# Designing a minibinder against MraZ

The target is the transcriptional regulator MraZ from Actinomycetota.

Target sequence: MFLGEAEHSLDAKGRVILPVKYRDQLKEGAYIVKGKGGCLFIYASEEFEGVARQVRDQSRRGETELQAARTFFAGAEPITPDKQGRVAIPQHLRTYADLDRDVVVAGVFSRIEVWDRQRWRERDQRGDQSLTESSNLPEFGI

Starting binder sequence: SLLAELDELMRSPEVSGARFARLVDVMRRIKAEADRTGSPIFREVRKASVRHFPDQIKELANHPDPAVAREFRKLAAVLKS

All structures and changes in binding described here are computed predictions, not measurements.

## L3Y, R46N and A76I

Problem: How does the starting binder respond to L3Y, R46N and A76I, in helices 1, 3 and 5?

Solution: The variant is expected to be a weaker binder. Tyr3 leans more on target Met1, and Ile76 trades target Ser134 for Leu131. Neutral Asn46 loses arginine's salt bridge to target Asp128, a plausible cost, though the swaps cannot be judged separately.

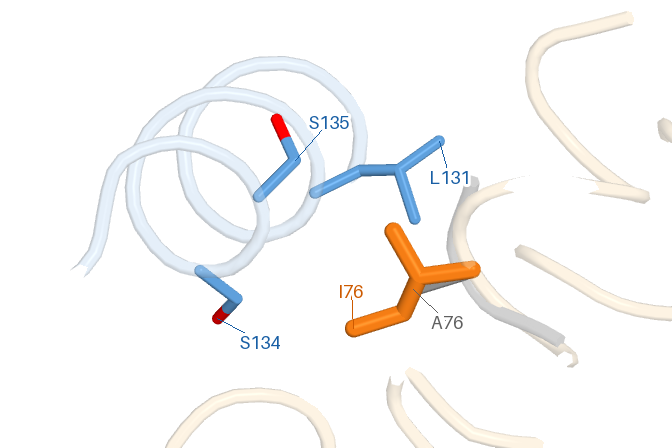
A76I beside target Leu131, Ser134 and Ser135, with the old side chain gray, the new one orange and target residues blue. Each close-up shows one of several predicted models, with close polar atoms joined by dashes; only those that persist from model to model count as bonds in the text.

## K58E and K80R

Problem: What comes of K58E in helix 4 with K80R in helix 5?

Solution: Predicted binding is essentially unchanged, so the starting design stays. Glu58 gives up the salt bridge to target Glu133. Arg80 remains against target Leu131 and Thr132 but moves its hydrogen bond from Thr132 to Ser135. Either the bridge matters little or the swaps offset each other.

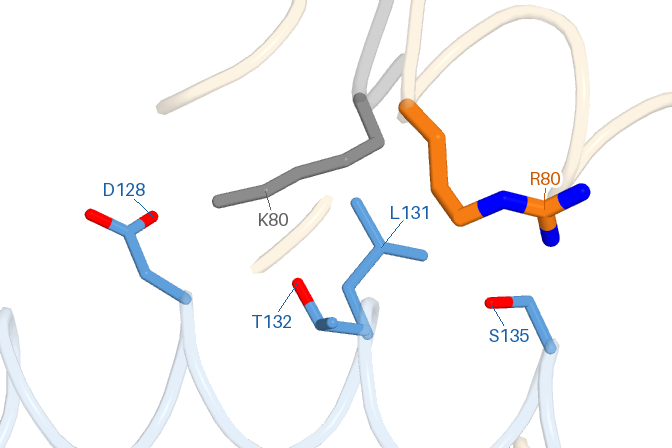
K80R with target Asp128, Leu131, Thr132 and Ser135.

## L6F, D7H and R70Q

Problem: What if helix 1 takes L6F and D7H, and helix 5 takes R70Q?

Solution: The combination is predicted to impair binding. Binder Leu6 lay against target Phe109 and Asp7 against Met1, while Arg70 only grazed Glu139. The variant has no reliable placement, so its contacts cannot explain the loss.

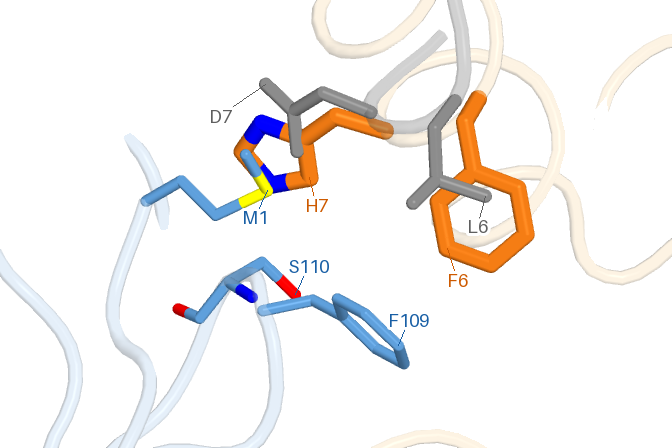
D7H and L6F near target Met1, Phe109 and Ser110.

## L3D, R46L and A77D

Problem: How do L3D, R46L and A77D fare across helices 1, 3 and 5?

Solution: A far weaker binder is expected, with no dependable docking position. Leucine cannot reproduce Arg46's salt bridge to target Asp128. The aspartates add negative charge where the binder brushed target Met1 and Ser135, which may also be costly.

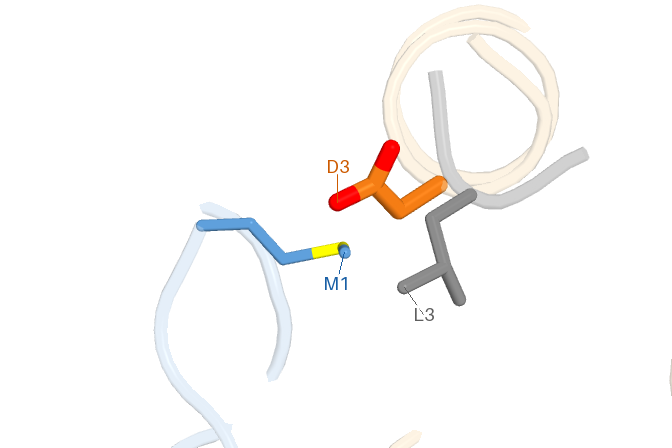
L3D near target Met1, with the variant overlaid on the earlier design's pose.

## R51M

Problem: What does R51M do alone in helix 3?

Solution: It is predicted to improve binding, and this becomes the best design so far. Arg51 formed a salt bridge with target Glu5 and lay against Val108 and Trp120. Met51 loses the bridge, keeps the other contacts and adds target Trp115 and Arg123. Binder Lys47 also gains a bridge to target Asp124. A flexible, uncharged chain probably suits these largely hydrophobic surroundings better than a partly buried charge.

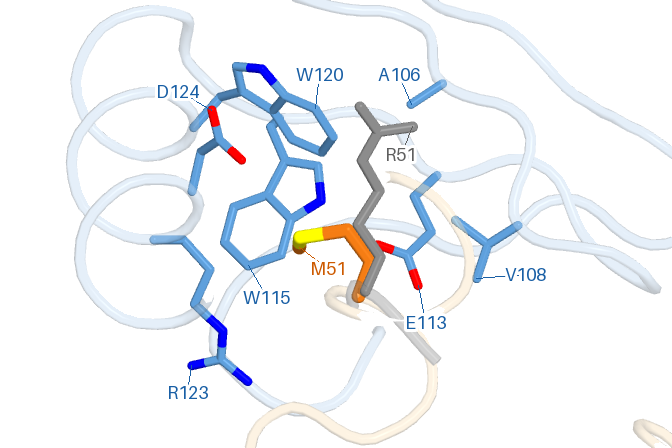
R51M among target Val108, Trp115, Trp120 and Arg123.

## L6Y, E44P and L79K

Problem: With Met51 in place, what follows from L6Y, E44P and L79K?

Solution: These swaps are predicted to impair binding severely, leaving the complex uncertain. Binder Leu6 touched target Met1 and Phe109, Glu44 touched Gly4, and Leu79 touched Leu131. Tyrosine could crowd its site, proline could distort helix 3, and lysine brings charge to a hydrophobic contact.

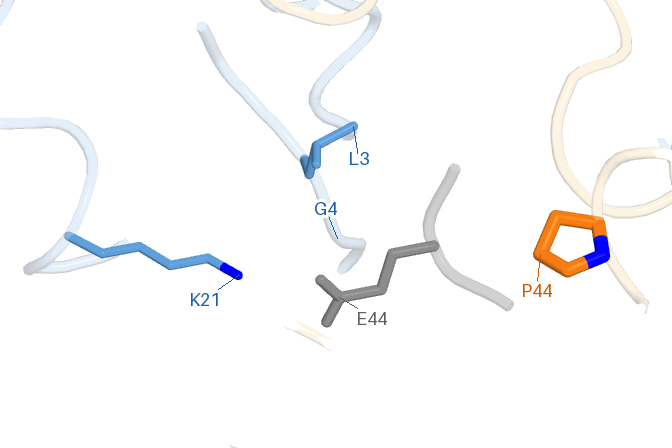
E44P near target Leu3, Gly4 and Lys21, with the variant overlaid on the earlier design's pose.

## I57L

Problem: Does the rearranged side chain of I57L matter in helix 4?

Solution: Predicted binding holds steady, and the swap is not kept. Like isoleucine, Leu57 rests against target Ser130, and it adds a backbone hydrogen bond with Ser134. Either hydrophobic shape seems acceptable.

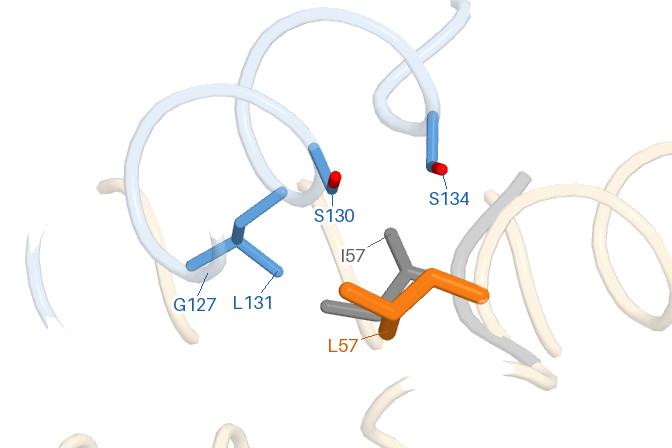
I57L with target Gly127, Ser130, Leu131 and Ser134.

## N62D and P66F

Problem: What is the effect of N62D in helix 4 plus P66F in helix 5?

Solution: Binding is expected to stay much the same, and neither swap is kept. Asp62 loses a faint contact with target Leu137. Phe66 reaches target Phe140 and Gly141, where proline had no lasting partner. Contact with this terminal stretch may be worth little.

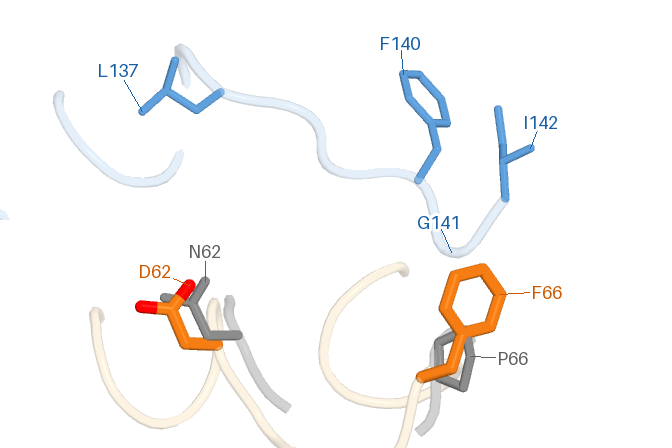
P66F and N62D near target Leu137, Phe140, Gly141 and Ile142.

## A48T

Problem: What happens when A48T slightly enlarges a side chain in helix 3?

Solution: The variant is expected to be a much weaker binder. Thr48 keeps alanine's contact with target Phe109 and adds Val108, but its neighbors lose theirs: binder Val45 with target Leu3, Ser49 with Phe109, and Met51 with Val108. The branched side chain probably wedges apart a tight fit.

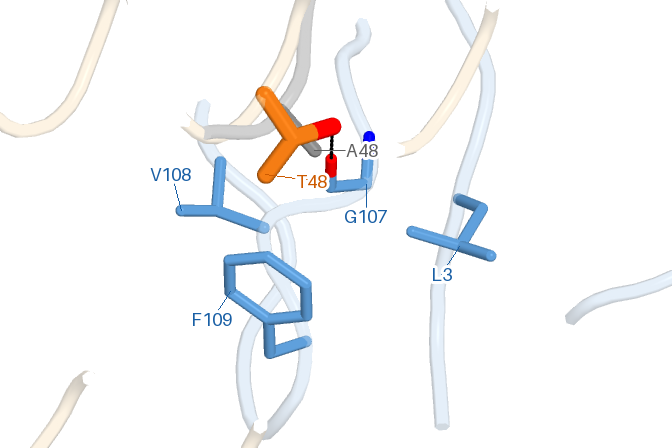
A48T beside target Leu3, Gly107, Val108 and Phe109.

## V50I, K58E and A76K

Problem: How do V50I, K58E and A76K act together in helices 3, 4 and 5?

Solution: No clear change in binding is predicted, so none is adopted. Ile50 adds target Leu131 to valine's contact with Gly127, while Lys76 moves from target Ser134 and Ser135 to Leu131. Glu58 again loses the bridge to target Glu133, which suggests that it is dispensable.

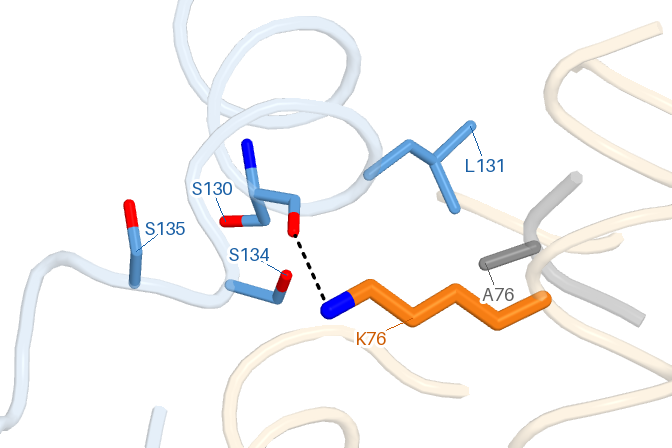
A76K with target Ser130, Leu131, Ser134 and Ser135.

## V45R, D55Q and K58M

Problem: What about V45R in helix 3, D55Q in the following loop and K58M in helix 4?

Solution: They are predicted to impair binding greatly, and no trustworthy arrangement emerges. Arg45 puts a charge where valine met target Leu3. The other swaps remove the charges that paired with target Arg123 and Glu133. Their shares of the loss are unknown.

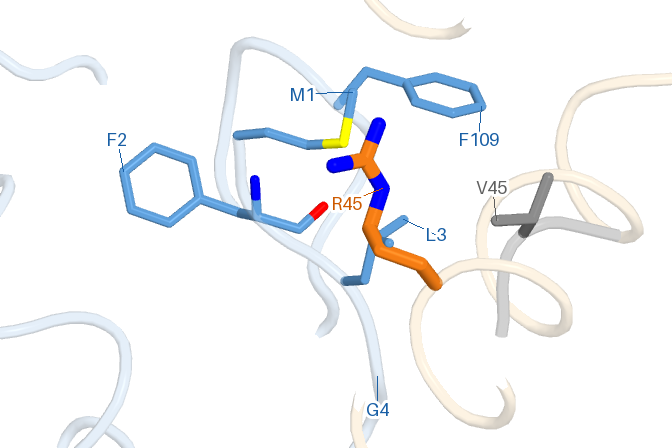
V45R near target Met1, Leu3, Gly4 and Phe109, with the variant overlaid on the earlier design's pose.

## L6F

Problem: What does L6F do by itself in helix 1?

Solution: A much weaker binder is expected. Leu6 fitted against target Met1 and Phe109, whereas the Phe6 variant cannot be placed reliably. Every variant with an aromatic ring here fares poorly, suggesting that the ring disrupts either the interface or the binder's own packing.

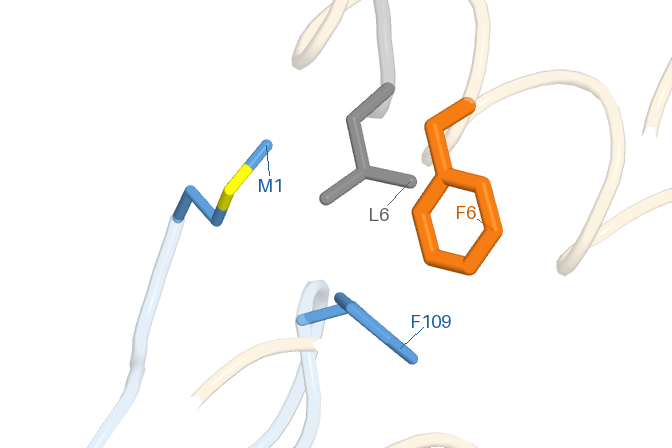
L6F beside target Met1 and Phe109.

## A61T

Problem: How does helix 4 respond to A61T?

Solution: Predicted binding is about level, so alanine stays. Thr61 keeps the contact with target Ser134 and adds a hydrogen bond to it, while binder Lys80 slips off target Leu131. The new bond may merely replace one with water.

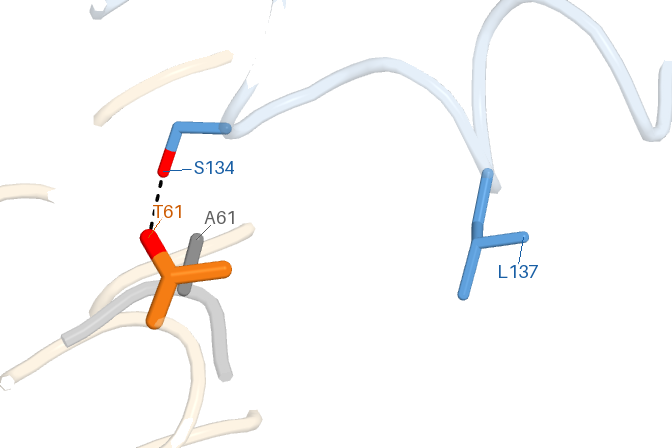
A61T near target Ser134 and Leu137.

## A48V, V50F and K80Q

Problem: What results from A48V and V50F in helix 3, with K80Q in helix 5?

Solution: The set is predicted to impair binding. As with threonine, Val48 reaches target Val108 while binder Ser49 loses target Phe109, again suggesting crowding. Phe50 loses valine's contact with target Gly127. Gln80 adds hydrogen bonds to target Asp128, evidently without making up the difference.

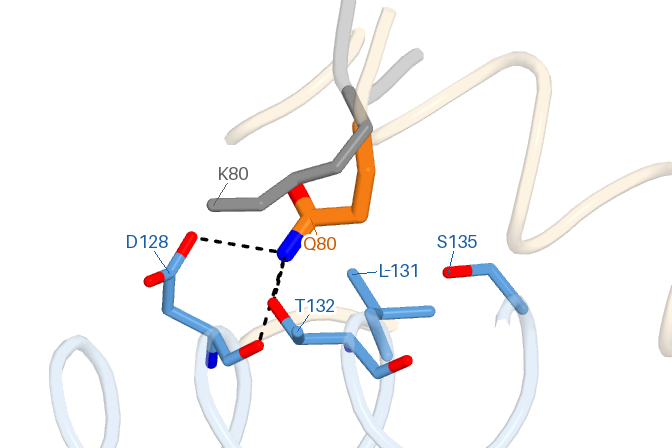
K80Q with target Asp128, Leu131, Thr132 and Ser135.

## M10H, R11Q and K80E

Problem: How does the design fare with M10H and R11Q in helix 1 and K80E in helix 5?

Solution: This variant is expected to be a far weaker binder. His10 still meets target Phe109 but is more polar than methionine. Gln11 loses the salt bridge to target Glu47. Glu80 retains lysine's contacts, yet brings negative charge near target Asp128. Any of these could contribute.

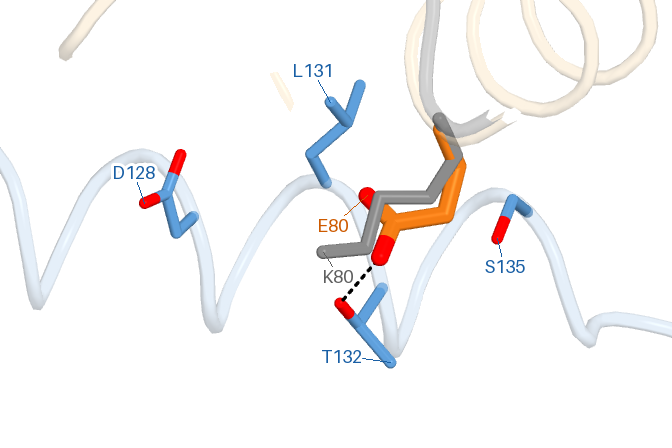
K80E with target Asp128, Leu131, Thr132 and Ser135.

## V45M, K47R and P54Q

Problem: What if helix 3 takes V45M, K47R and P54Q together?

Solution: They are predicted to improve binding greatly, giving a new best design so far. Arg47 preserves the bridges to target Glu5 and Asp124. Met45 only brushes target Leu3 and Phe109, and Gln54 touches target Arg123 more lightly than proline did. These contacts do not explain the gain. Removing proline may steady the helix's end, but no swap is tested alone.

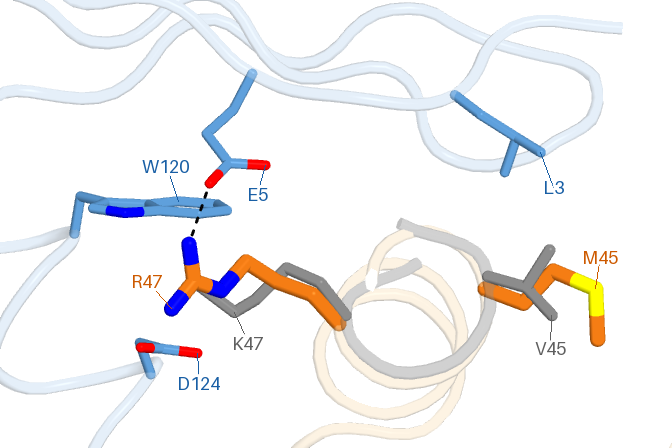
K47R and V45M near target Leu3, Glu5, Trp120 and Asp124.

## M51L, D55N and R73L

Problem: Building on that design, what do M51L, D55N and R73L bring?

Solution: Binding is predicted to be badly impaired. Leu51 keeps target Val108 but exchanges Trp115 for Trp120. Asn55 touches target Lys36 but loses the bridges to Arg123 and Arg126, and Leu73 leaves target Leu137. Both variants that neutralize binder Asp55 do poorly, hinting that its charge matters, though each carries other swaps.

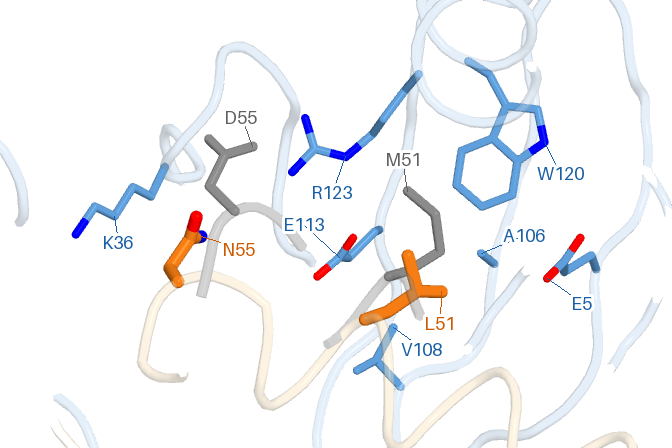
M51L and D55N near target Lys36, Val108, Trp120 and Arg123.

## R47K and Q54F

Problem: What happens in helix 3 when R47K restores lysine and Q54F adds a ring?

Solution: The variant is expected to be a stronger binder, and both swaps carry forward. Lys47 maintains the bridges to target Glu5 and Asp124. Phe54 lies against target Arg123, Arg126 and Gly127, where glutamine made only glancing contact, and binder Asp55 gains a bridge to target Lys36. Aromatic rings pair well with arginines, making Phe54 a plausible but unproven source of the gain.

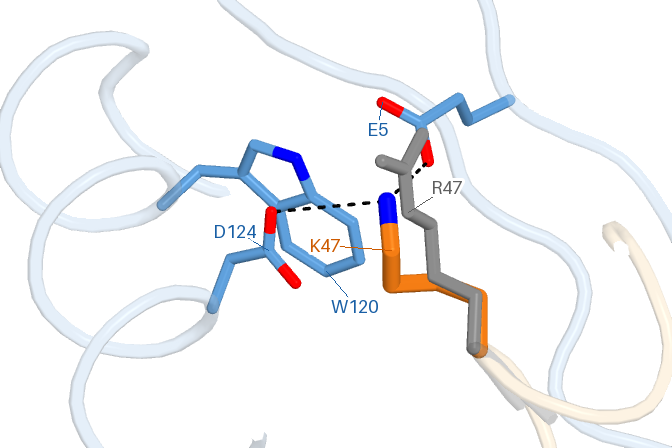
R47K with target Glu5, Trp120 and Asp124.

## I41R and L79I

Problem: What is the effect of I41R in helix 3 with L79I in helix 5?

Solution: A weaker binder is expected, so both are dropped. Arg41 loses a slight contact with target Leu3, while Ile79 still meets target Leu131. Binder Asp55 loses its bridge to target Lys36, but Arg46 gains one to Asp128, so the contacts give no clear explanation.

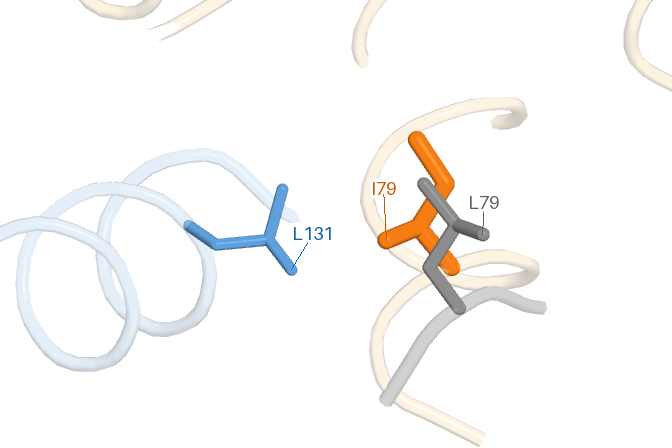
L79I beside target Leu131.

## The final design

The overall best design carries V45M, R51M and P54F. It is expected to be a far stronger binder than the start, and its interface is modelled with confidence.

Final sequence: SLLAELDELMRSPEVSGARFARLVDVMRRIKAEADRTGSPIFREMRKASVMHFFDQIKELANHPDPAVAREFRKLAAVLKS

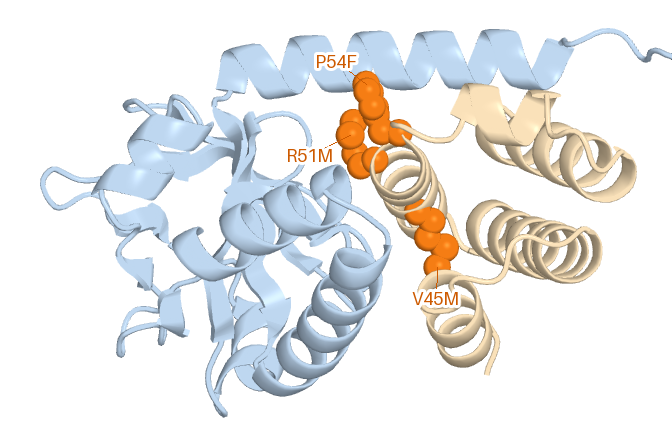
The final complex, with the target pale blue, the binder pale orange and side chains that differ from the start as orange spheres.

## What MraZ wants from a binder

The predictions favor a close, largely hydrophobic fit around target Val108, Phe109 and Trp120. Binder Leu6, Met10, Ala48, Ser49 and His52 surround Phe109, with Met45 nearby on target Leu3. Single swaps give the firmest guidance: methionine over arginine at binder position 51, alanine over threonine at 48, and leucine over phenylalanine at 6.

Evidence from combined swaps favors complementary charges around this core: binder Arg11 for target Glu47, lysine or arginine at 47 for target Glu5 and Asp124, and Asp55 for target Lys36 and Arg123. It also supports Phe54 against target Arg123 and Arg126, with binder Val50, Leu79 and Lys80 covering target Leu131.

Binder positions 57, 58 and 61 appear tolerant. The predictions argue against rings at 6, branched side chains at 48 and, less certainly, removing the charge at 11 or 55.